# Side-chain substitutions in a minibinder against an aminoglycoside nucleotidyltransferase

The starting design is an 86-residue minibinder whose position on its target, an aminoglycoside nucleotidyltransferase from Actinomycetes, cannot be assigned with confidence. All structures here are computed, and each effect comes from comparing modelled complexes rather than from measurement.

Target: MHTHMSELEVMTILDRLEGAGVTPWIDGGWGVDALLGRQTRAHGDLDIVIEQHQETAARVVLAQEGFAEVPMWFSTAVHTVWHHDDGRALDLHVVVLDEEGGGVYGDEGVYPAEGFEGRGTIGGRKVRCISAPVQIEFHRGYEERPQDRHDVLLLCQAFDLDIPNEYRN

Starting design: VSEEEKEEKELRLLFFFFLRYLRKEGKERYREKGGGSSFSSSSSSNSSADDLVDSINNPDFNLSGMTNEQLFEVFLVYKERRVARQ

The predicted pose of the binder on its target:
């Protein structure tokens, strides 16, 4: 099944979430394009990060909008995948902010606090997103895909950040 | 903060990113198979899993159902092999 999340579809679900008191950070590929202020490539899904205390409200919104949870082999209590029958797809990530502002992500790790300082736009709408330095760090430590290189190089150029050594080839 | 604690935090952060990478691969395989497949019956660990298996030299290795501690050990082998290739 080919999944998608277009710019308008992203703006629509973000409006519904905000209307229910849920304030997400945009992560993943849409988070990169939000930081850049324009859509630079097609995206197969939307990744959002929310605080645990907003999770119930977020799940209600997703269900009301016709999304259903799809179990994946990698699904956890803090990472669930949601699909709509029309091909829309969304990953929900849940964190608990610690005293230093880091986002405790189940037993897997902690989002750095500076990651939640990211701000950008999608379709002219102001959004919170994972910051450019943290996004770049999220692309390190594993074998890159073409879209990873695309995203990293654009972020480094736009934010005047050093290109990680493994991406310079 | 001790040097060991700082190094452990950095390693755990890289592991966290590695898990996100594996999940991106799992989603890509789900999309390529047309969706709707049973998670338990379709434990896909092909191209991305082949890279990880190559890192630990075990083609029968199945990532589905592994604990985070088991995945951390796979990550350590993957990281060591990736550094050696540089």
């Amino acid at each position: 099944m080919h999944t998608h999340m277009s710019e308008l579809e992203v703006m629509t679900i973000l409006d519904r979430l905000e209307g229910a008191g849920v304030t997400p950070w945009i992560d993943g590929g849409w988070g990169v394009d939000a930081l850049l202020g324009r859509q630079t490539r097609a995206h197969g899904d939307l990744d959002i990060v929310i605080e645990q205390h907003q999770e119930t409200a977020a799940r209600v919104v997703l269900a009301q909008e016709g999304f259903a949870e799809v179990p994946m082999w990698f699904s956890t209590a803090v990472h669930t995948v949601w699909h709509h029958d029309d091909g829309r797809a969304l990953d929900l990530h849940v964190v608990v902010l610690d005293e230093e502002g880091g986002g405790v992500y189940g037993d897997e790790g902690v989002y750095p606090a500076e990651g939640f300082e990211g701000r950008g736009t999608i379709g002219g709408r102001k959004v919170r997103c994972i910051s450019a330095p943290v996004q770049i760090e999220f692309h390190r430590g594993y074998e890159e895909r073409p879209q990873d290189r695309h995203d990293v190089l654009l972020l480094c150029q736009a934010f005047d950040l050093d290109i990680p050594n493994e991406y310079r080839n | 903060v001790s040097e060991e604690e700082k190094e452990e935090k950095e390693l755990r952060l890289l592991f966290f990113f590695f898990l996100r990478y594996l999940r991106k691969e799992g989603k890509e395989r789900y999309r390529e198979k047309g969706g709707g497949s049973s998670f338990s019956s379709s434990s896909s660990s092909n191209s991305s899993a082949d890279d990880l298996v190559d890192s630990i030299n075990n083609p029968d290795f199945n990532l589905s159902g592994m604990t985070n501690e088991q995945l951390f050990e796979v990550f350590l082998v993957y990281k060591e092999r990736r550094v050696a290739r540089q």

Each mutant is built on and compared with the template, meaning the best design so far. Substitutions are always in the binder.

## Binder surfaces on helices 1 and 3

E69D, in helix 3, is predicted to leave binding about the same. Aspartate keeps the negative charge on a shorter side chain and finds no lasting contact with the target. The starting design remains the template.

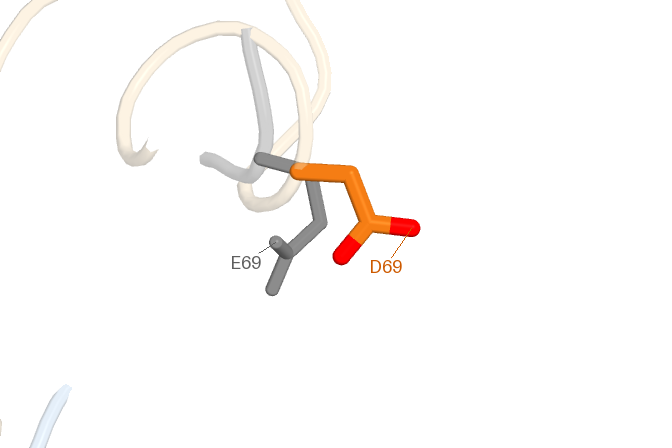
E69D with the old side chain in gray and the new in orange; target residues, blue in these close-ups, are too distant to be drawn here. Throughout, dashed lines are the polar contacts of just the one model drawn; the text counts only contacts that most of the models share.

R12F, in helix 1, is predicted to be harmless. It trades a positive charge for an aromatic ring, but the binder's placement stays uncertain and the substitution is not kept.

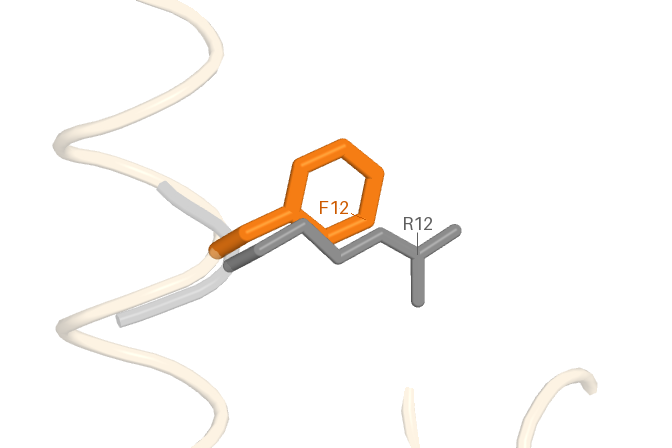
R12F, with no target residue near enough to draw.

R20Q+E28P is predicted to weaken binding. Both substitutions remove a charge from helix 1, and proline also tends to disrupt helices. Neither version docks reliably, so contacts cannot tell us which change matters.

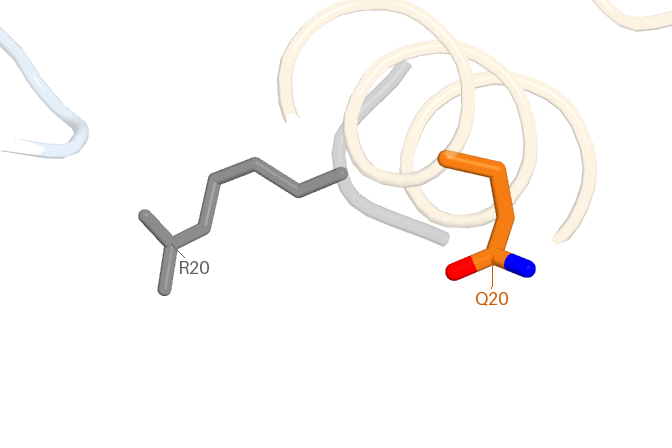
R20Q, with the old binder overlaid on the new pose and no target residue within drawing range.

F15N+L22K is predicted to impair binding. Hydrophobic side chains on helix 1 become polar or charged, which could cost packing within the binder or against the target. Without a settled pose, that remains a guess.

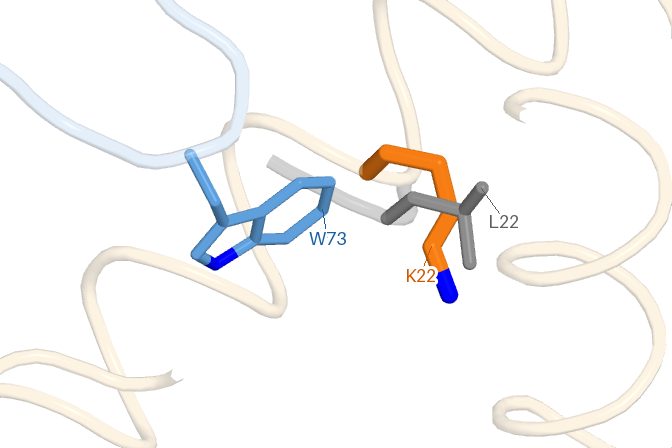
L22K beside the target's Trp73.

With F18H, the binder is predicted to bind more weakly. Histidine keeps a ring at this helix 1 position but is smaller and more polar. Again there are no dependable contacts to explain the result, and the template is unchanged.

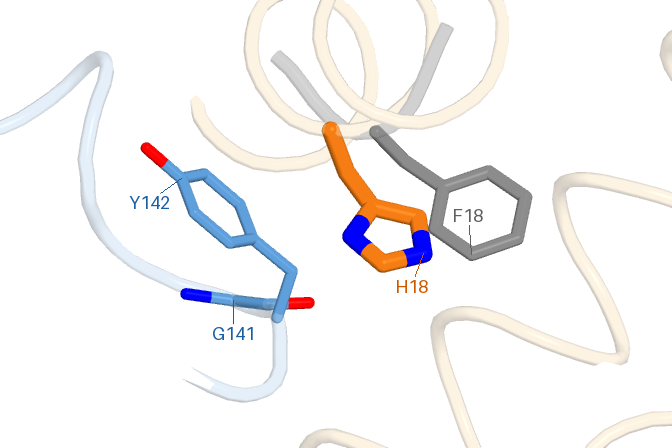
F18H with the target's Gly141 and Tyr142.

## The middle of helix 1

R23K is predicted to strengthen binding greatly, and this mutant becomes the template. The binder now takes up a defined position. Lys23 lies against the target's Phe74 and His79, donates a hydrogen bond to His79 and forms a salt bridge with Glu108.

Lysine suits such a site, since its hydrocarbon stem can rest on rings while its charged tip reaches an acid. Arginine can do much the same, however, so these contacts do not explain why the swap settles the whole complex.

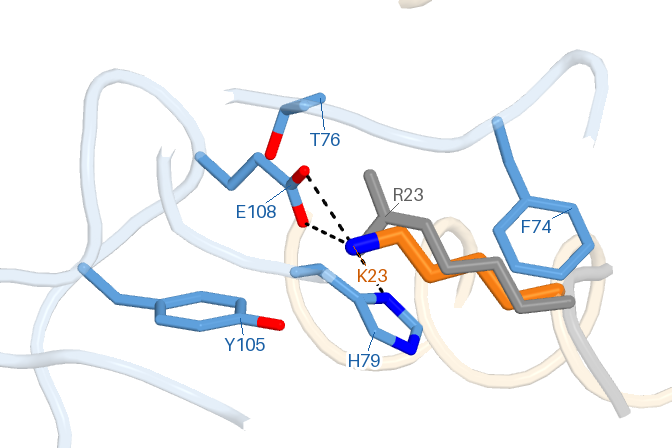
R23K among the target's Phe74, Thr76, His79, Tyr105 and Glu108.

R20S+Y21V is predicted to be severely harmful. In the template, the binder's Arg20 pairs with the target's Asp27, hydrogen-bonds to Tyr111 and leans on Phe138, while the binder's Tyr21 rests against the target's Tyr142. With serine and valine in their place, the defined pose disappears. The shorter side chains probably cannot reach these partners, though the loss cannot be assigned to either one.

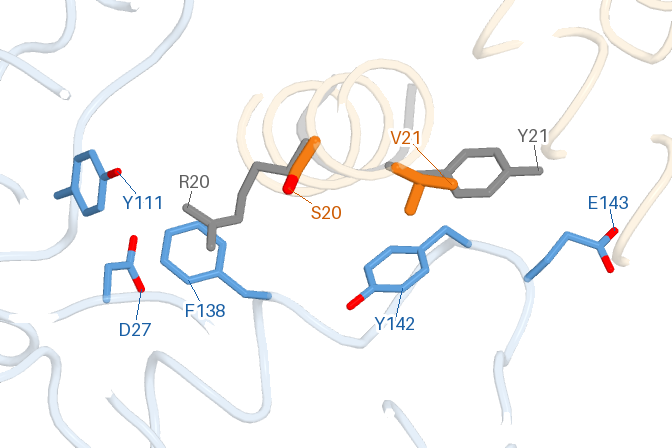
R20S+Y21V with the target's Asp27, Tyr111, Phe138, Tyr142 and Glu143.

L14I+K23A is predicted to weaken binding. The binder's Leu14 only grazes the target's Arg140 and Gly141, and isoleucine still grazes Gly141. Ala23 keeps contact with the target's Phe74 but gives up His79 and the salt bridge to Glu108.

Elsewhere, the binder's Phe17 loses the target's Arg140 and Tyr142, and its Arg82 loses a salt bridge to the target's Glu166, although its Phe16 gains the target's Val110. Removing lysine's charged tip is a plausible cause, but the substitutions are not tested separately. The R23K template stays.

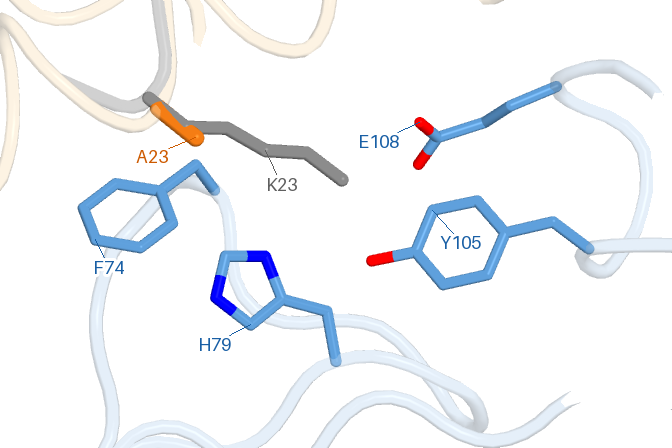
K23A facing the target's Phe74, His79, Tyr105 and Glu108.

## Helix 3 alongside helix 1

F17V+N68L is predicted to improve binding, and both substitutions join R23K in the template. On helix 1, Phe17 touches the target's Glu137, Phe138, Arg140 and Tyr142, whereas valine keeps only the aromatic partners, Phe138 and Tyr142. On helix 3, Asn68 hydrogen-bonds to the target's Asp107, including its backbone, and leucine instead lies against Asp107 and Glu108.

The binder's Phe16 also gains contact with the target's Val110, and its Arg82 gains a hydrogen bond to the backbone of the target's Gly141. A smaller residue at 17 may let the helix seat better, or leucine may cover the target's surface better. Either could account for the gain.

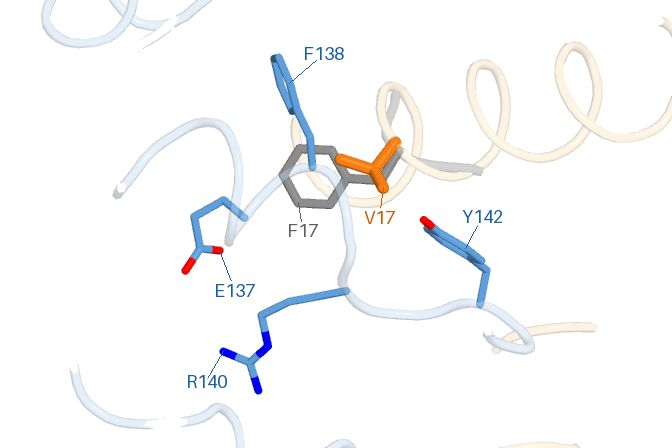
F17V with the target's Glu137, Phe138, Arg140 and Tyr142.

G26S+R82Y is predicted to make little difference. The binder's Gly26 just brushes the target's Trp73 and Phe74, while serine packs against both and hydrogen-bonds to Trp73. On helix 3, Tyr82 keeps arginine's packing against the target's Gly141 and Tyr142 but loses the hydrogen bonds to their backbone. The binder's Leu22 and Arg31 also pick up packing with the target's Trp73 and Thr3, respectively. These additions bring no net advantage, and the pair is not adopted.

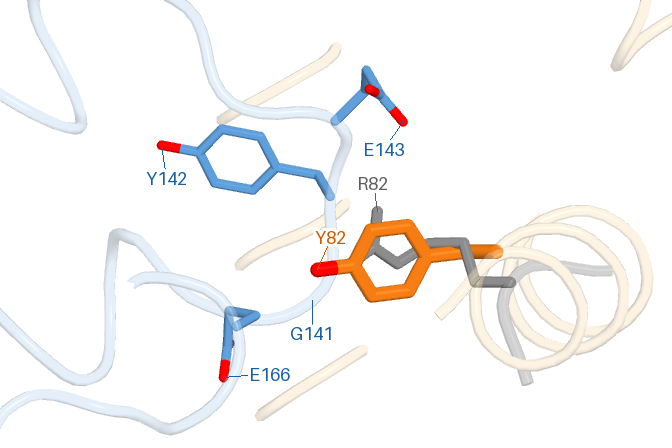
R82Y from the double mutant, with the target's Gly141, Tyr142, Glu143 and Glu166.

R82Y alone is predicted to be harmless. The ring lies along the target's Gly141, Tyr142 and Glu143, again without arginine's backbone hydrogen bonds. Those bonds therefore seem dispensable, and Ser26 probably adds little in the preceding mutant. The template keeps Arg82.

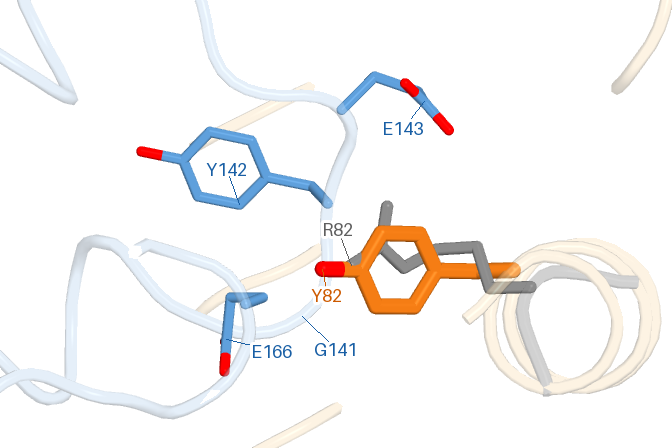
R82Y as a single substitution, with the target's Gly141, Tyr142, Glu143 and Glu166.

The mutant K23R+R82I is predicted to bind about as tightly as the template. Arg23 reproduces lysine's contacts with the target's Phe74, His79 and Glu108. Ile82 only skims the target's Gly141 and Glu143, and the binder's Phe16 loses touch with the target's Glu108.

Position 23 thus appears to accept either long, positive side chain in this background, despite the large effect of R23K in the starting design. A substitution's effect can depend on the rest of the sequence. Neither change is carried forward.

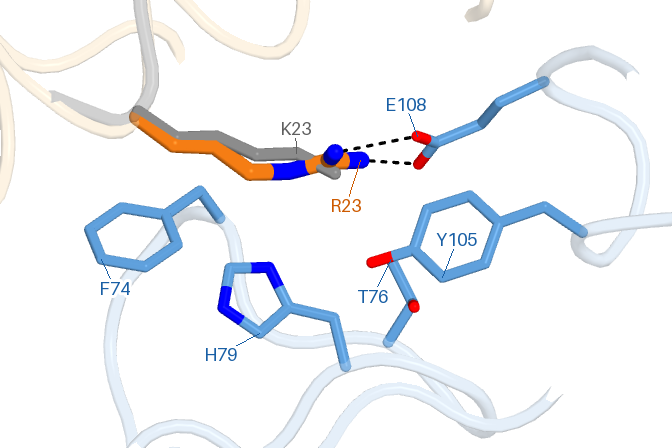
K23R among the target's Phe74, Thr76, His79, Tyr105 and Glu108.

## The binder's loops and the face of helix 1

S37E is predicted to have no appreciable effect on binding. Neither serine nor glutamate at this loop position holds a contact with the target, so the added charge probably faces solvent. Ser37 stays.

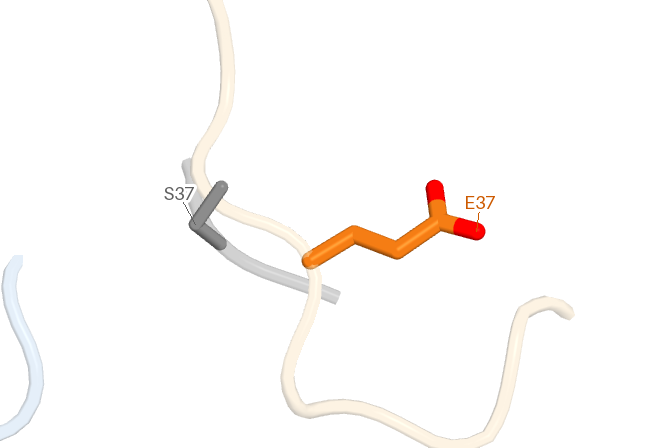
S37E, with no target residue close enough to show.

K24E is predicted to leave binding essentially unchanged. The binder's Lys24 hydrogen-bonds to the target's Tyr142 and forms a salt bridge with Asp148, but also lies against the like-charged Arg145. Glutamate loses these contacts and sits near the target's acidic Asp45, Asp47 and Asp91. Meanwhile, the binder's Tyr30 gains the target's Met1, and its Arg82 loses the backbone hydrogen bond to the target's Tyr142.

Each residue has like-charged neighbours, which may limit what either contributes, but the contacts do not fully explain this tolerance. The template retains lysine.

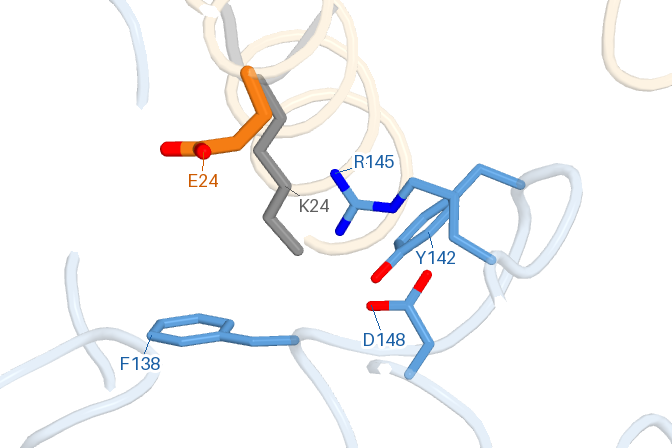
K24E with the target's Phe138, Tyr142, Arg145 and Asp148.

F15Q is predicted to impair binding sharply. The binder's Phe15 makes only glancing contact with the target's Glu108, and glutamine makes no lasting contact at all. The changes spread further: the binder's Phe16 loses the target's Glu108, and its Leu68 loses both Asp107 and Glu108.

Phe15 may therefore work as a support, holding helices 1 and 3 in the arrangement that presents these side chains. That inference fits the earlier setback with F15N+L22K. Phenylalanine stays.

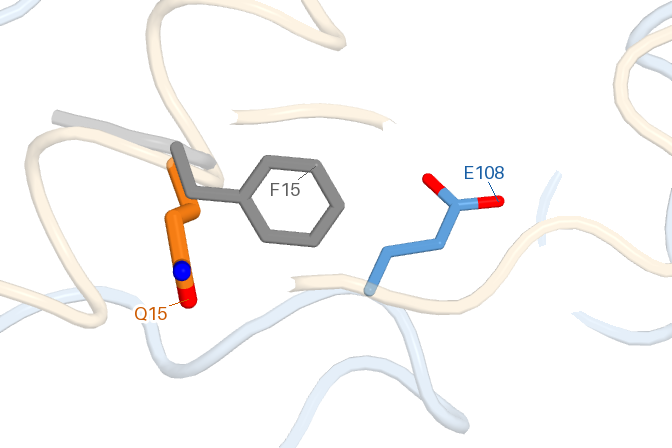
F15Q beside the target's Glu108.

G26S+S38A is predicted to be neutral for binding. Ser26 again packs against the target's Trp73 and Phe74 and hydrogen-bonds to Trp73, while loop position 38 stays out of steady contact. The binder's Tyr30 loses the target's Val70, and its Asn62 loses the target's Trp73. Gains and losses may cancel, and the template is unchanged.

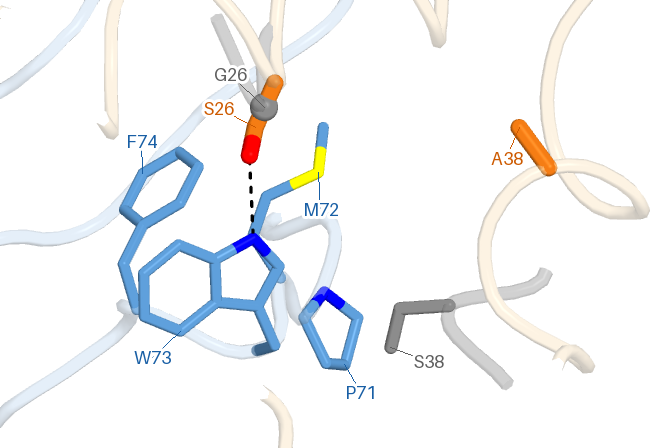
G26S+S38A with the target's Pro71, Met72, Trp73 and Phe74.

With F16N+N62F, the binder is predicted to bind more weakly. The ring of its Phe16 occupies a site formed by the target's Tyr105, Glu108, Gly109, Val110, Tyr111 and Phe138. Asparagine retains only Tyr105 and adds a hydrogen bond to the Val110 backbone. In the binder's loop, Asn62 touches the target's Trp73, but phenylalanine finds no steady partner.

The binder's Arg20 and Lys24 also lose hydrogen bonds to the target's Tyr111 and Tyr142, respectively, and its Lys27 no longer packs against the target's Asp91. New salt bridges from the binder's Lys9 to the target's Asp98 and Glu100, and packing of its Arg12 on the target's Gly109, do not compensate. Vacating the aromatic site is a likely cause, though N62F may contribute. The pair is dropped.

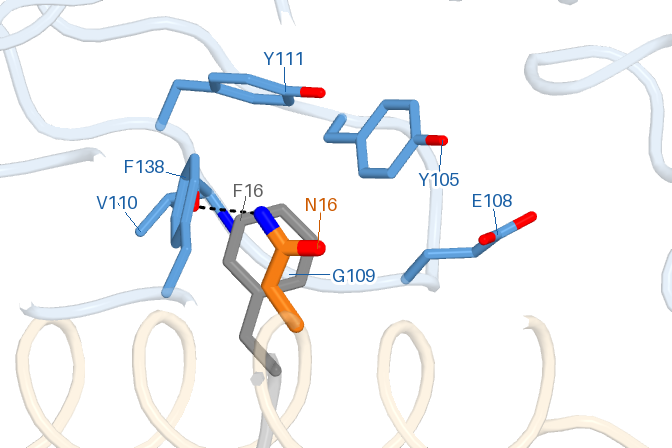
F16N with the target's Tyr105, Glu108, Gly109, Val110, Tyr111 and Phe138.

## The interface as a whole

The best design is F17V+R23K+N68L. It is predicted to bind far more tightly than the starting design, with a confidently modelled interface.

Final design: VSEEEKEEKELRLLFFVFLRYLKKEGKERYREKGGGSSFSSSSSSNSSADDLVDSINNPDFNLSGMTLEQLFEVFLVYKERRVARQ

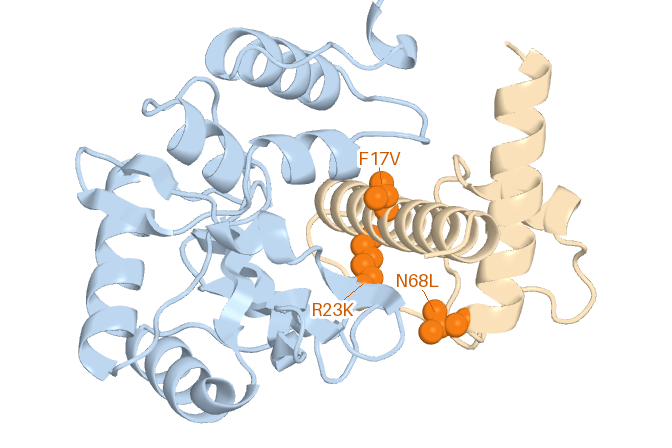
The whole final complex, with the target in pale blue, the binder in pale orange and the side chains that differ from the start as orange spheres.

The predictions favor a binder whose helix 1 combines hydrophobic packing with long, positive side chains. Binder position 16 offers an aromatic ring to the site lined by the target's Tyr105, Tyr111 and Phe138, and Tyr21 meets the target's Tyr142. Arg20 reaches the target's Asp27, and position 23 supplies lysine, or arginine in the later background, to the target's His79 and Glu108. Val17 and Leu68 are favored as a pair, and Phe15 appears to support the arrangement.

Further along, the binder's Lys27 pairs with the target's Asp45, Asp47 and Asp91, and its Arg31 with Asp45. The binder's Tyr30 covers the target's Val70, Met72 and His83, and its loop residues 61 to 63 meet the target's Trp73. The individual importance of these contacts is untested.

Binder positions 24, 26, 37, 38 and 82 tolerate the substitutions tried, with no predicted gain. The changes to avoid are polar replacements for the phenylalanines at 15, 16 and 18, and short side chains at 20, 21 and 23, though of these only F15Q and F18H are tested alone.